Side-chain edits in a minibinder for lactoylglutathione lyase

On lactoylglutathione lyase from Bacillota, this 63-residue minibinder covers the exposed face of a helix, along with parts of a second helix and nearby strands and loops. The patch has a hydrophobic middle and a polar, partly charged rim. Everything said here about binding, structures and outcomes alike, is computed rather than measured.

Target sequence: MKLNWVTIRVGDLEKSLFFYTQLLKLEIAARFLSGEREIVMLGSADEAKIELIYEAGKSVETPGKGVTIGLEADDLDALVHLLKENDLALTGPISPNPKLRFFFVKDPDGYSVQLAEHKE

Starting binder: SKAERETREFLRFALAKMRRNLREGRFSRADKRFYENVIRHIHPDDPRFARLLRQMRAVLRAV

Predicted structure:
Amino acid sequence: MKLNWVTIRVGDLEKSLFFYTQLLKLEIAARFLSGEREIVMLGSADEAKIELIYEAGKSVETPGKGVTIGLEADDLDALVHLLKENDLALTGPISPNPKLRFFFVKDPDGYSVQLAEHKE
Amino acid sequence: SKAERETREFLRFALAKMRRNLREGRFSRADKRFYENVIRHIHPDDPRFARLLRQMRAVLRAV
Repeated sequence: MKLNWVTIRVGDLEKSLFFYTQLLKLEIAARFLSGEREIVMLGSADEAKIELIYEAGKSVETPGKGVTIGLEADDLDALVHLLKENDLALTGPISPNPKLRFFFVKDPDGYSVQLAEHKE
Repeated sequence: SKAERETREFLRFALAKMRRNLREGRFSRADKRFYENVIRHIHPDDPRFARLLRQMRAVLRAV
């Protein structure tokens, strides 16, 4: 068994792509149409993906209650600074042990994203 | 670079949507604020994207 992807429905694909690819620097692995849906797969070639699904005329009202998307940051302090410059509210830092610290941020639809950095 | 190509493709997609919204009379104040933020994030004078950023600014002036 291998984790392939997590799917989230998005209300505005362009805003989601700005957040995930331009601010968070996730790679676009694939982008295509499937009927009325525009689909984007985010992540590196051999890693689990975030699947974004956009469908015109459908809103996102209850984004993933109880779900958090955990992402590893290369330079968490630089990323937090960037997100604050983009007027995003962050919760943190939280450090449950000396080798881990993280922040939380909401994506454009309100999905919870955890931005983590591990040491040694 | 792959990151530069992805940013260029994002900006091309954004510009196409901005032009369509302008043509169809569906350009909101929230849309304008979003694209202003995109340009600020990329840096308005970045030579790698200068043509695309100028074209995006031209659409915003017409809104």

Mutant 1. Q: What does R40Y, in the binder's second helix, do? A: The mutant is predicted to bind far worse than the start. Binder R40 forms a salt bridge with target D87, and with tyrosine there the model cannot place the binder reliably. Losing that charge pair is a plausible cause.

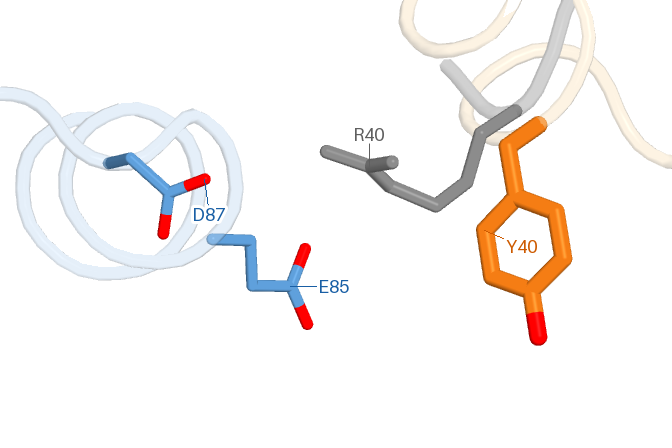
R40Y overlaid on the earlier pose near target E85 and D87, with the old side chain gray, the new one orange and target residues blue. Only one of the repeated predictions is pictured each time, with dashes for its possible hydrogen bonds; the discussion ignores those that don't recur across predictions.

Mutant 2. Q: How does V38N, on the same helix, fare? A: Predicted affinity falls sharply from the start. Binder V38 rests against target F18, while the asparagine version has no dependable docked position. A polar amide is probably a poor cover for an aromatic ring.

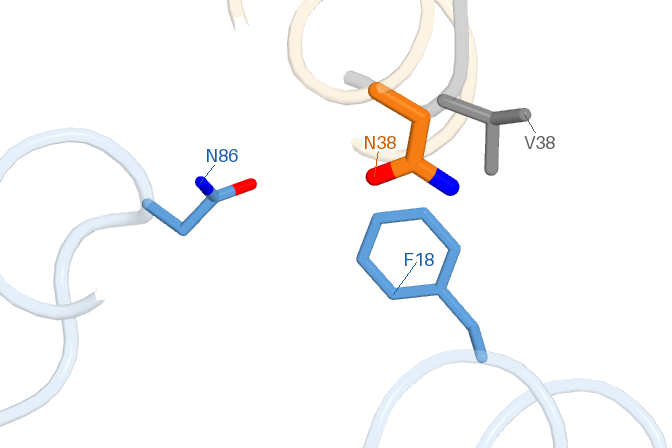
V38N with target F18 and N86.

Mutant 3. Q: And F34N, a turn earlier? A: This is a much poorer predicted binder than the start. Binder F34 lies across target E14, K15 and F18, and no convincing complex emerges without it. Asparagine likely offers too little nonpolar surface to replace the ring.

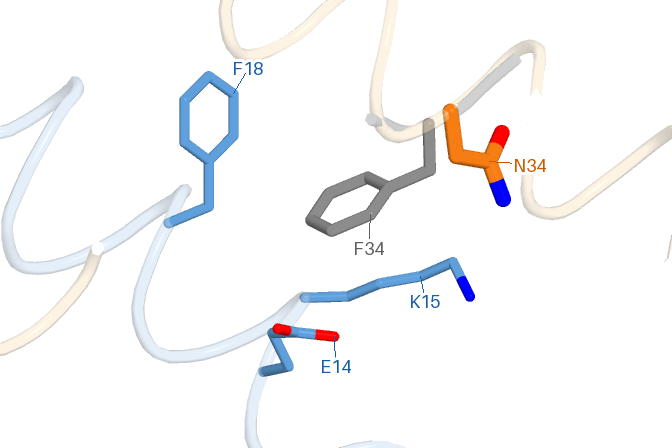
F34N overlaid on the earlier pose, with target E14, K15 and F18.

Mutant 4. Q: What about K2P, at the beginning of the first helix? A: Predicted binding is about unchanged, so the start remains the best design so far. Binder K2 touches target E27 and forms a salt bridge with it, whereas proline makes no lasting contact. This peripheral pairing appears to contribute little.

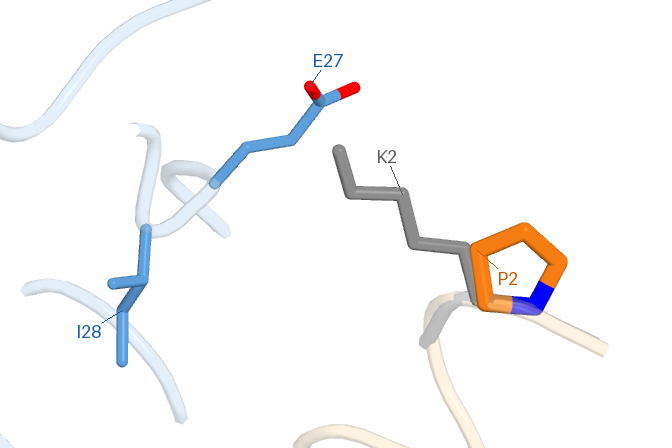
K2P with target E27 and I28.

Mutant 5. Q: What happens with E6Y, a turn further along? A: It is predicted to bind worse than the start. Like binder E6, tyrosine hydrogen-bonds to the backbone of target I28, and it adds packing against target E27 and I28. These contacts do not explain the decline.

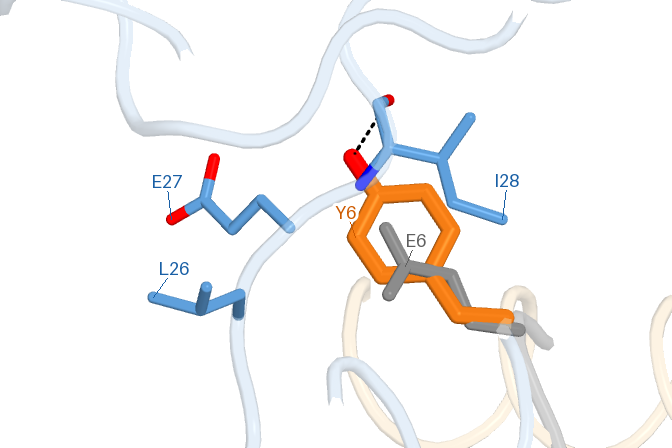
E6Y with target L26, E27 and I28.

Mutant 6. Q: How does F13R, in the first helix, compare? A: It is predicted to bind better and becomes the best design so far. Binder F13 leans on target E14 and R31. Arginine keeps the R31 contact despite their like charges, while binder N37 loses its hydrogen bond to target N86. The gain is not obvious from these changes, though nearby target E38 may favor a positive side chain.

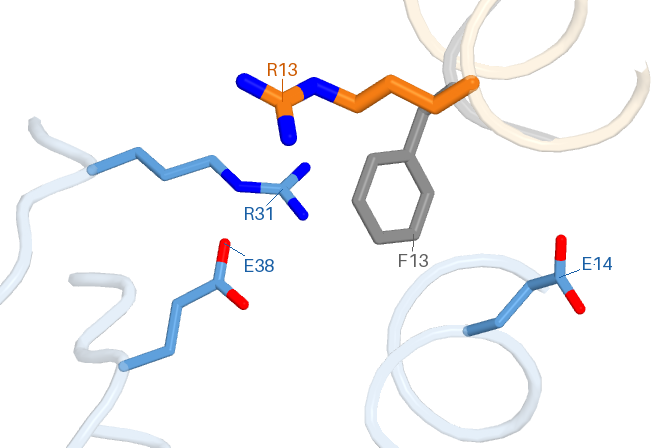
F13R with target E14, R31 and E38.

Mutant 7. Q: With R13 carried forward, what does D31Y in the second helix do? A: Predicted affinity drops steeply. Binder D31 only grazes target K15; tyrosine finds no consistent partner, and the binder sits differently. The aspartate's charge or small size may matter more than its light contact suggests.

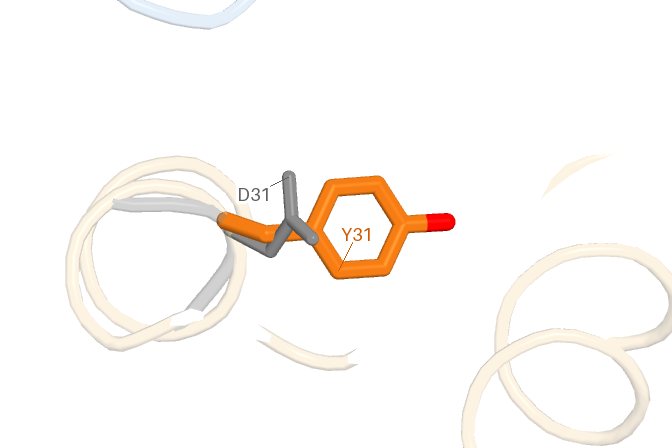
D31Y with the old binder overlaid on the new pose and no target residue near enough to draw.

Mutant 8. Q: What comes of A14S, in the first helix? A: It is expected to hurt binding greatly compared with the F13R design. Binder A14 just brushes target E14, and serine makes a hydrogen bond to it. That bond may not repay the cost of taking a hydroxyl out of water.

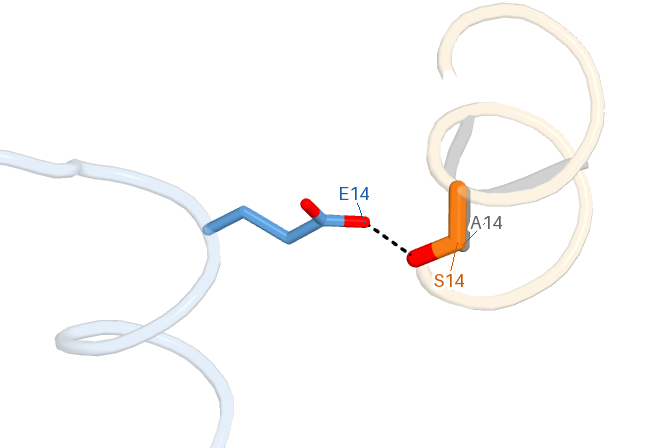
Binder edit A14S with target E14.

Mutant 9. Q: And K17H, one turn on? A: By the model, this mutant is far less likely to bind. In the best design so far, binder K17 forms a salt bridge with target E14 (its partner at the start is target D12). Histidine leaves the docking uncertain, perhaps because it is shorter and mostly uncharged.

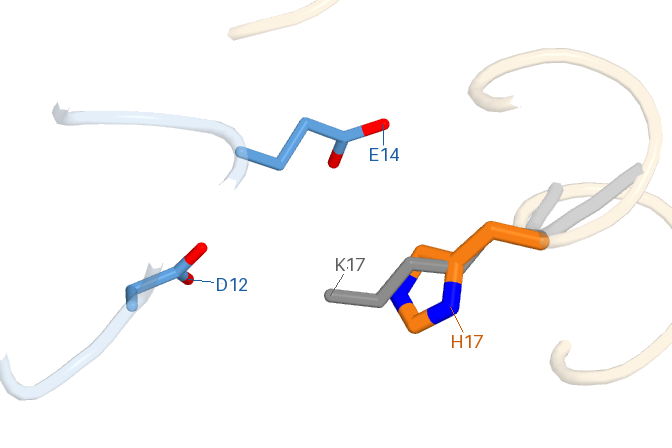
K17H overlaid on the earlier pose, with target D12 and E14.

Mutant 10. Q: What is the effect of R13P? A: Predicted binding is far worse than with arginine. Binder R13 lies against target R31, while the proline version yields no trustworthy arrangement. Proline removes the long charged side chain and, lacking a backbone NH, probably disrupts the middle of the helix.

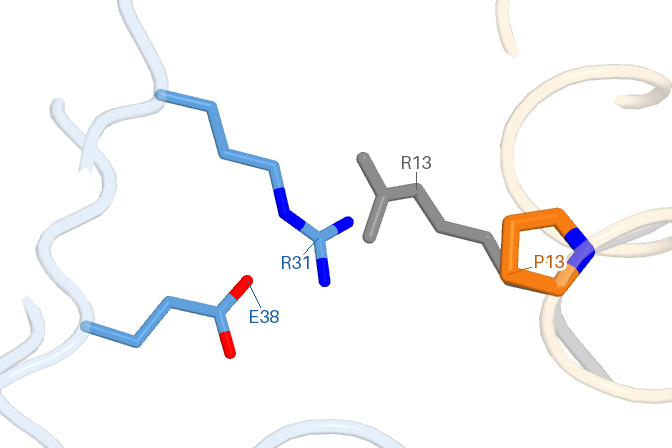
R13P overlaid on the earlier pose, with target R31 and E38.

Mutant 11. Q: How does E6T fare? A: Predicted affinity rises, and T6 joins R13 in the best design so far. Binder E6 touches target I28 and hydrogen-bonds to its backbone. Threonine gives up that bond and nestles against target T21 and I28, while binder N37 regains its bond to target N86. Given the tyrosine result, a compact side chain seems to fit this spot best.

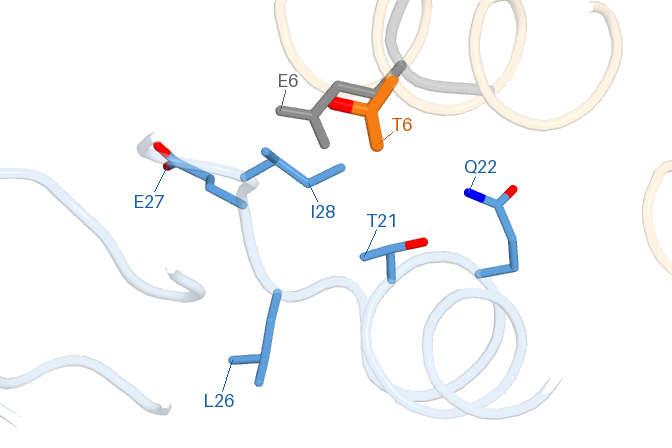
E6T with target T21, Q22, L26, E27 and I28.

Mutant 12. Q: With T6 and R13 in place, what does F34W do? A: The mutant is a far poorer predicted binder. Tryptophan meets target E14, K15 and F18, just as phenylalanine does. Elsewhere, binder I42 gains contact with target Q22, and binder F10 loses contact with target E14. The larger ring may be nudging the interface out of its fit.

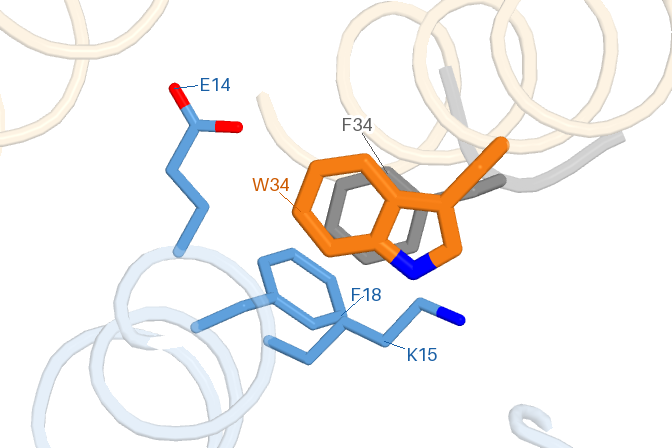
F34W with target E14, K15 and F18.

Mutant 13. Q: What about reversing a charge with R13E? A: It is predicted to bind much worse. In the best design so far, binder R13 touches target R31 and forms a salt bridge with target E38. Glutamate holds no stable contact and the binder docks differently, plausibly because E38 repels it.

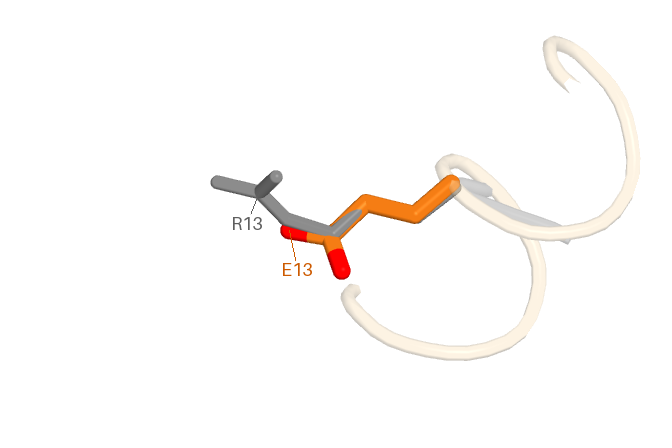
R13E with the old binder overlaid on the new pose and no target residue within drawing range.

Mutant 14. Q: How does F10L, in the first helix, compare? A: Predicted affinity falls far below that of the best design so far. Binder F10 spans target E14, L17, F18 and Q22. Leucine misses E14, and binder Y35 also loses its packing and hydrogen bond there. New salt bridges from binder E9, R13 and K17 to target R31, E14 and D12, respectively, apparently cannot compensate.

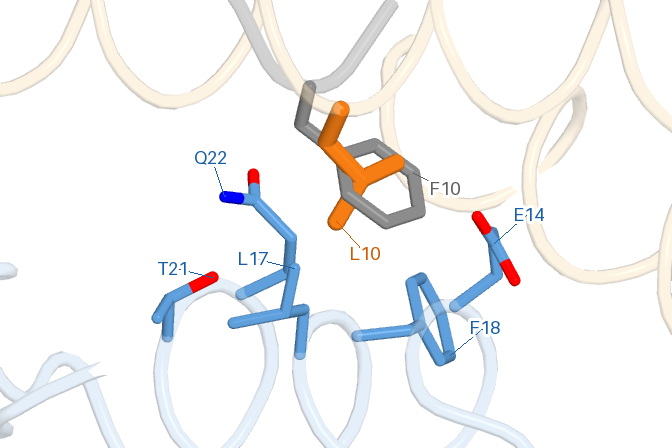
F10L with target E14, L17, F18, T21 and Q22.

Mutant 15. Q: What does adding a hydroxyl with F34Y do? A: It is expected to hurt binding badly. Binder F34 covers target E14, K15 and F18 in the best design so far, but the tyrosine version cannot be docked with confidence. The site may have neither room nor a partner for the hydroxyl.

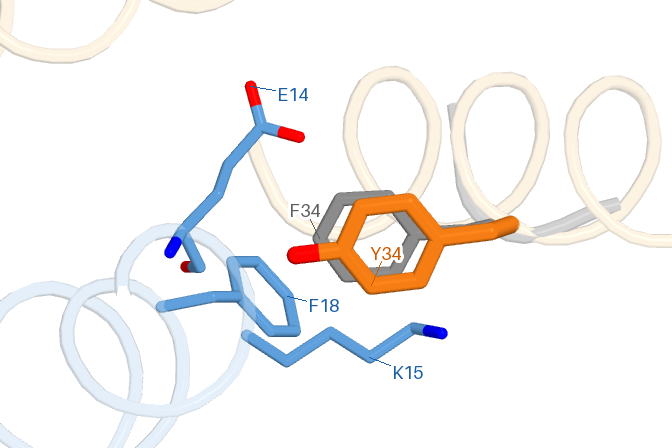
F34Y overlaid on the earlier pose, with target E14, K15 and F18.

Mutant 16. Q: What happens with A14R? A: The model makes it much less likely to bind than the best design so far. Binder A14 sits lightly against target E14. Arginine could in principle pair with that glutamate, yet no reliable complex results, suggesting it is too bulky here.

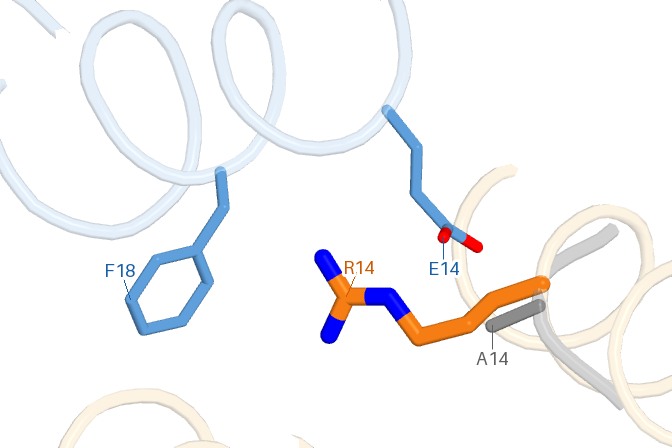
A14R overlaid on the earlier pose, with target E14 and F18.

The best design overall is mutant 11, which carries E6T and F13R. Its interface is modelled with confidence, and it is predicted to bind far better than the start.

Final binder: SKAERTTREFLRRALAKMRRNLREGRFSRADKRFYENVIRHIHPDDPRFARLLRQMRAVLRAV

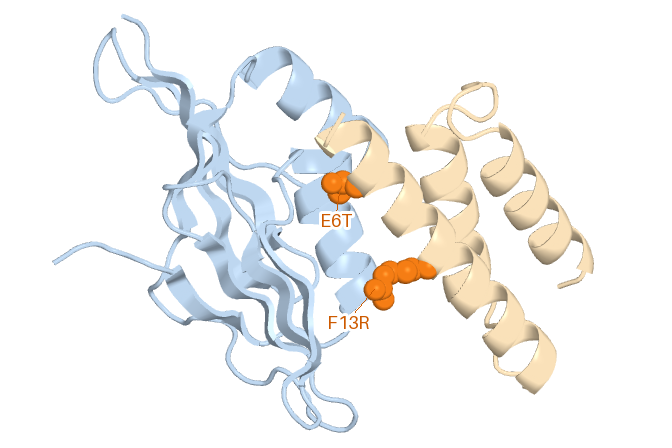
The whole final complex, with the target pale blue, the binder pale orange and the changed side chains, T6 and R13, as orange spheres.

For this target, the predictions favor a closely fitted nonpolar center, with binder F10, F34 and V38 gathered around target F18. Phenylalanine is preferred over leucine at position 10 and over asparagine, tryptophan and tyrosine at 34. Binder T7, Y35, N37 and H41 also make contacts, but no edit tests them.

Around that center, they favor a compact threonine at binder position 6, alanine at 14, aspartate at 31, and positive side chains at 13, 17 and 40, although R40's starting salt bridge is absent from the final interface. Position 2 tolerates proline. The models argue against added polarity in the center, bulk at 6, 14, 31 or 34, serine at 14, and proline or negative charge at 13. An extra hydrogen bond or salt bridge does not by itself make a better predicted binder.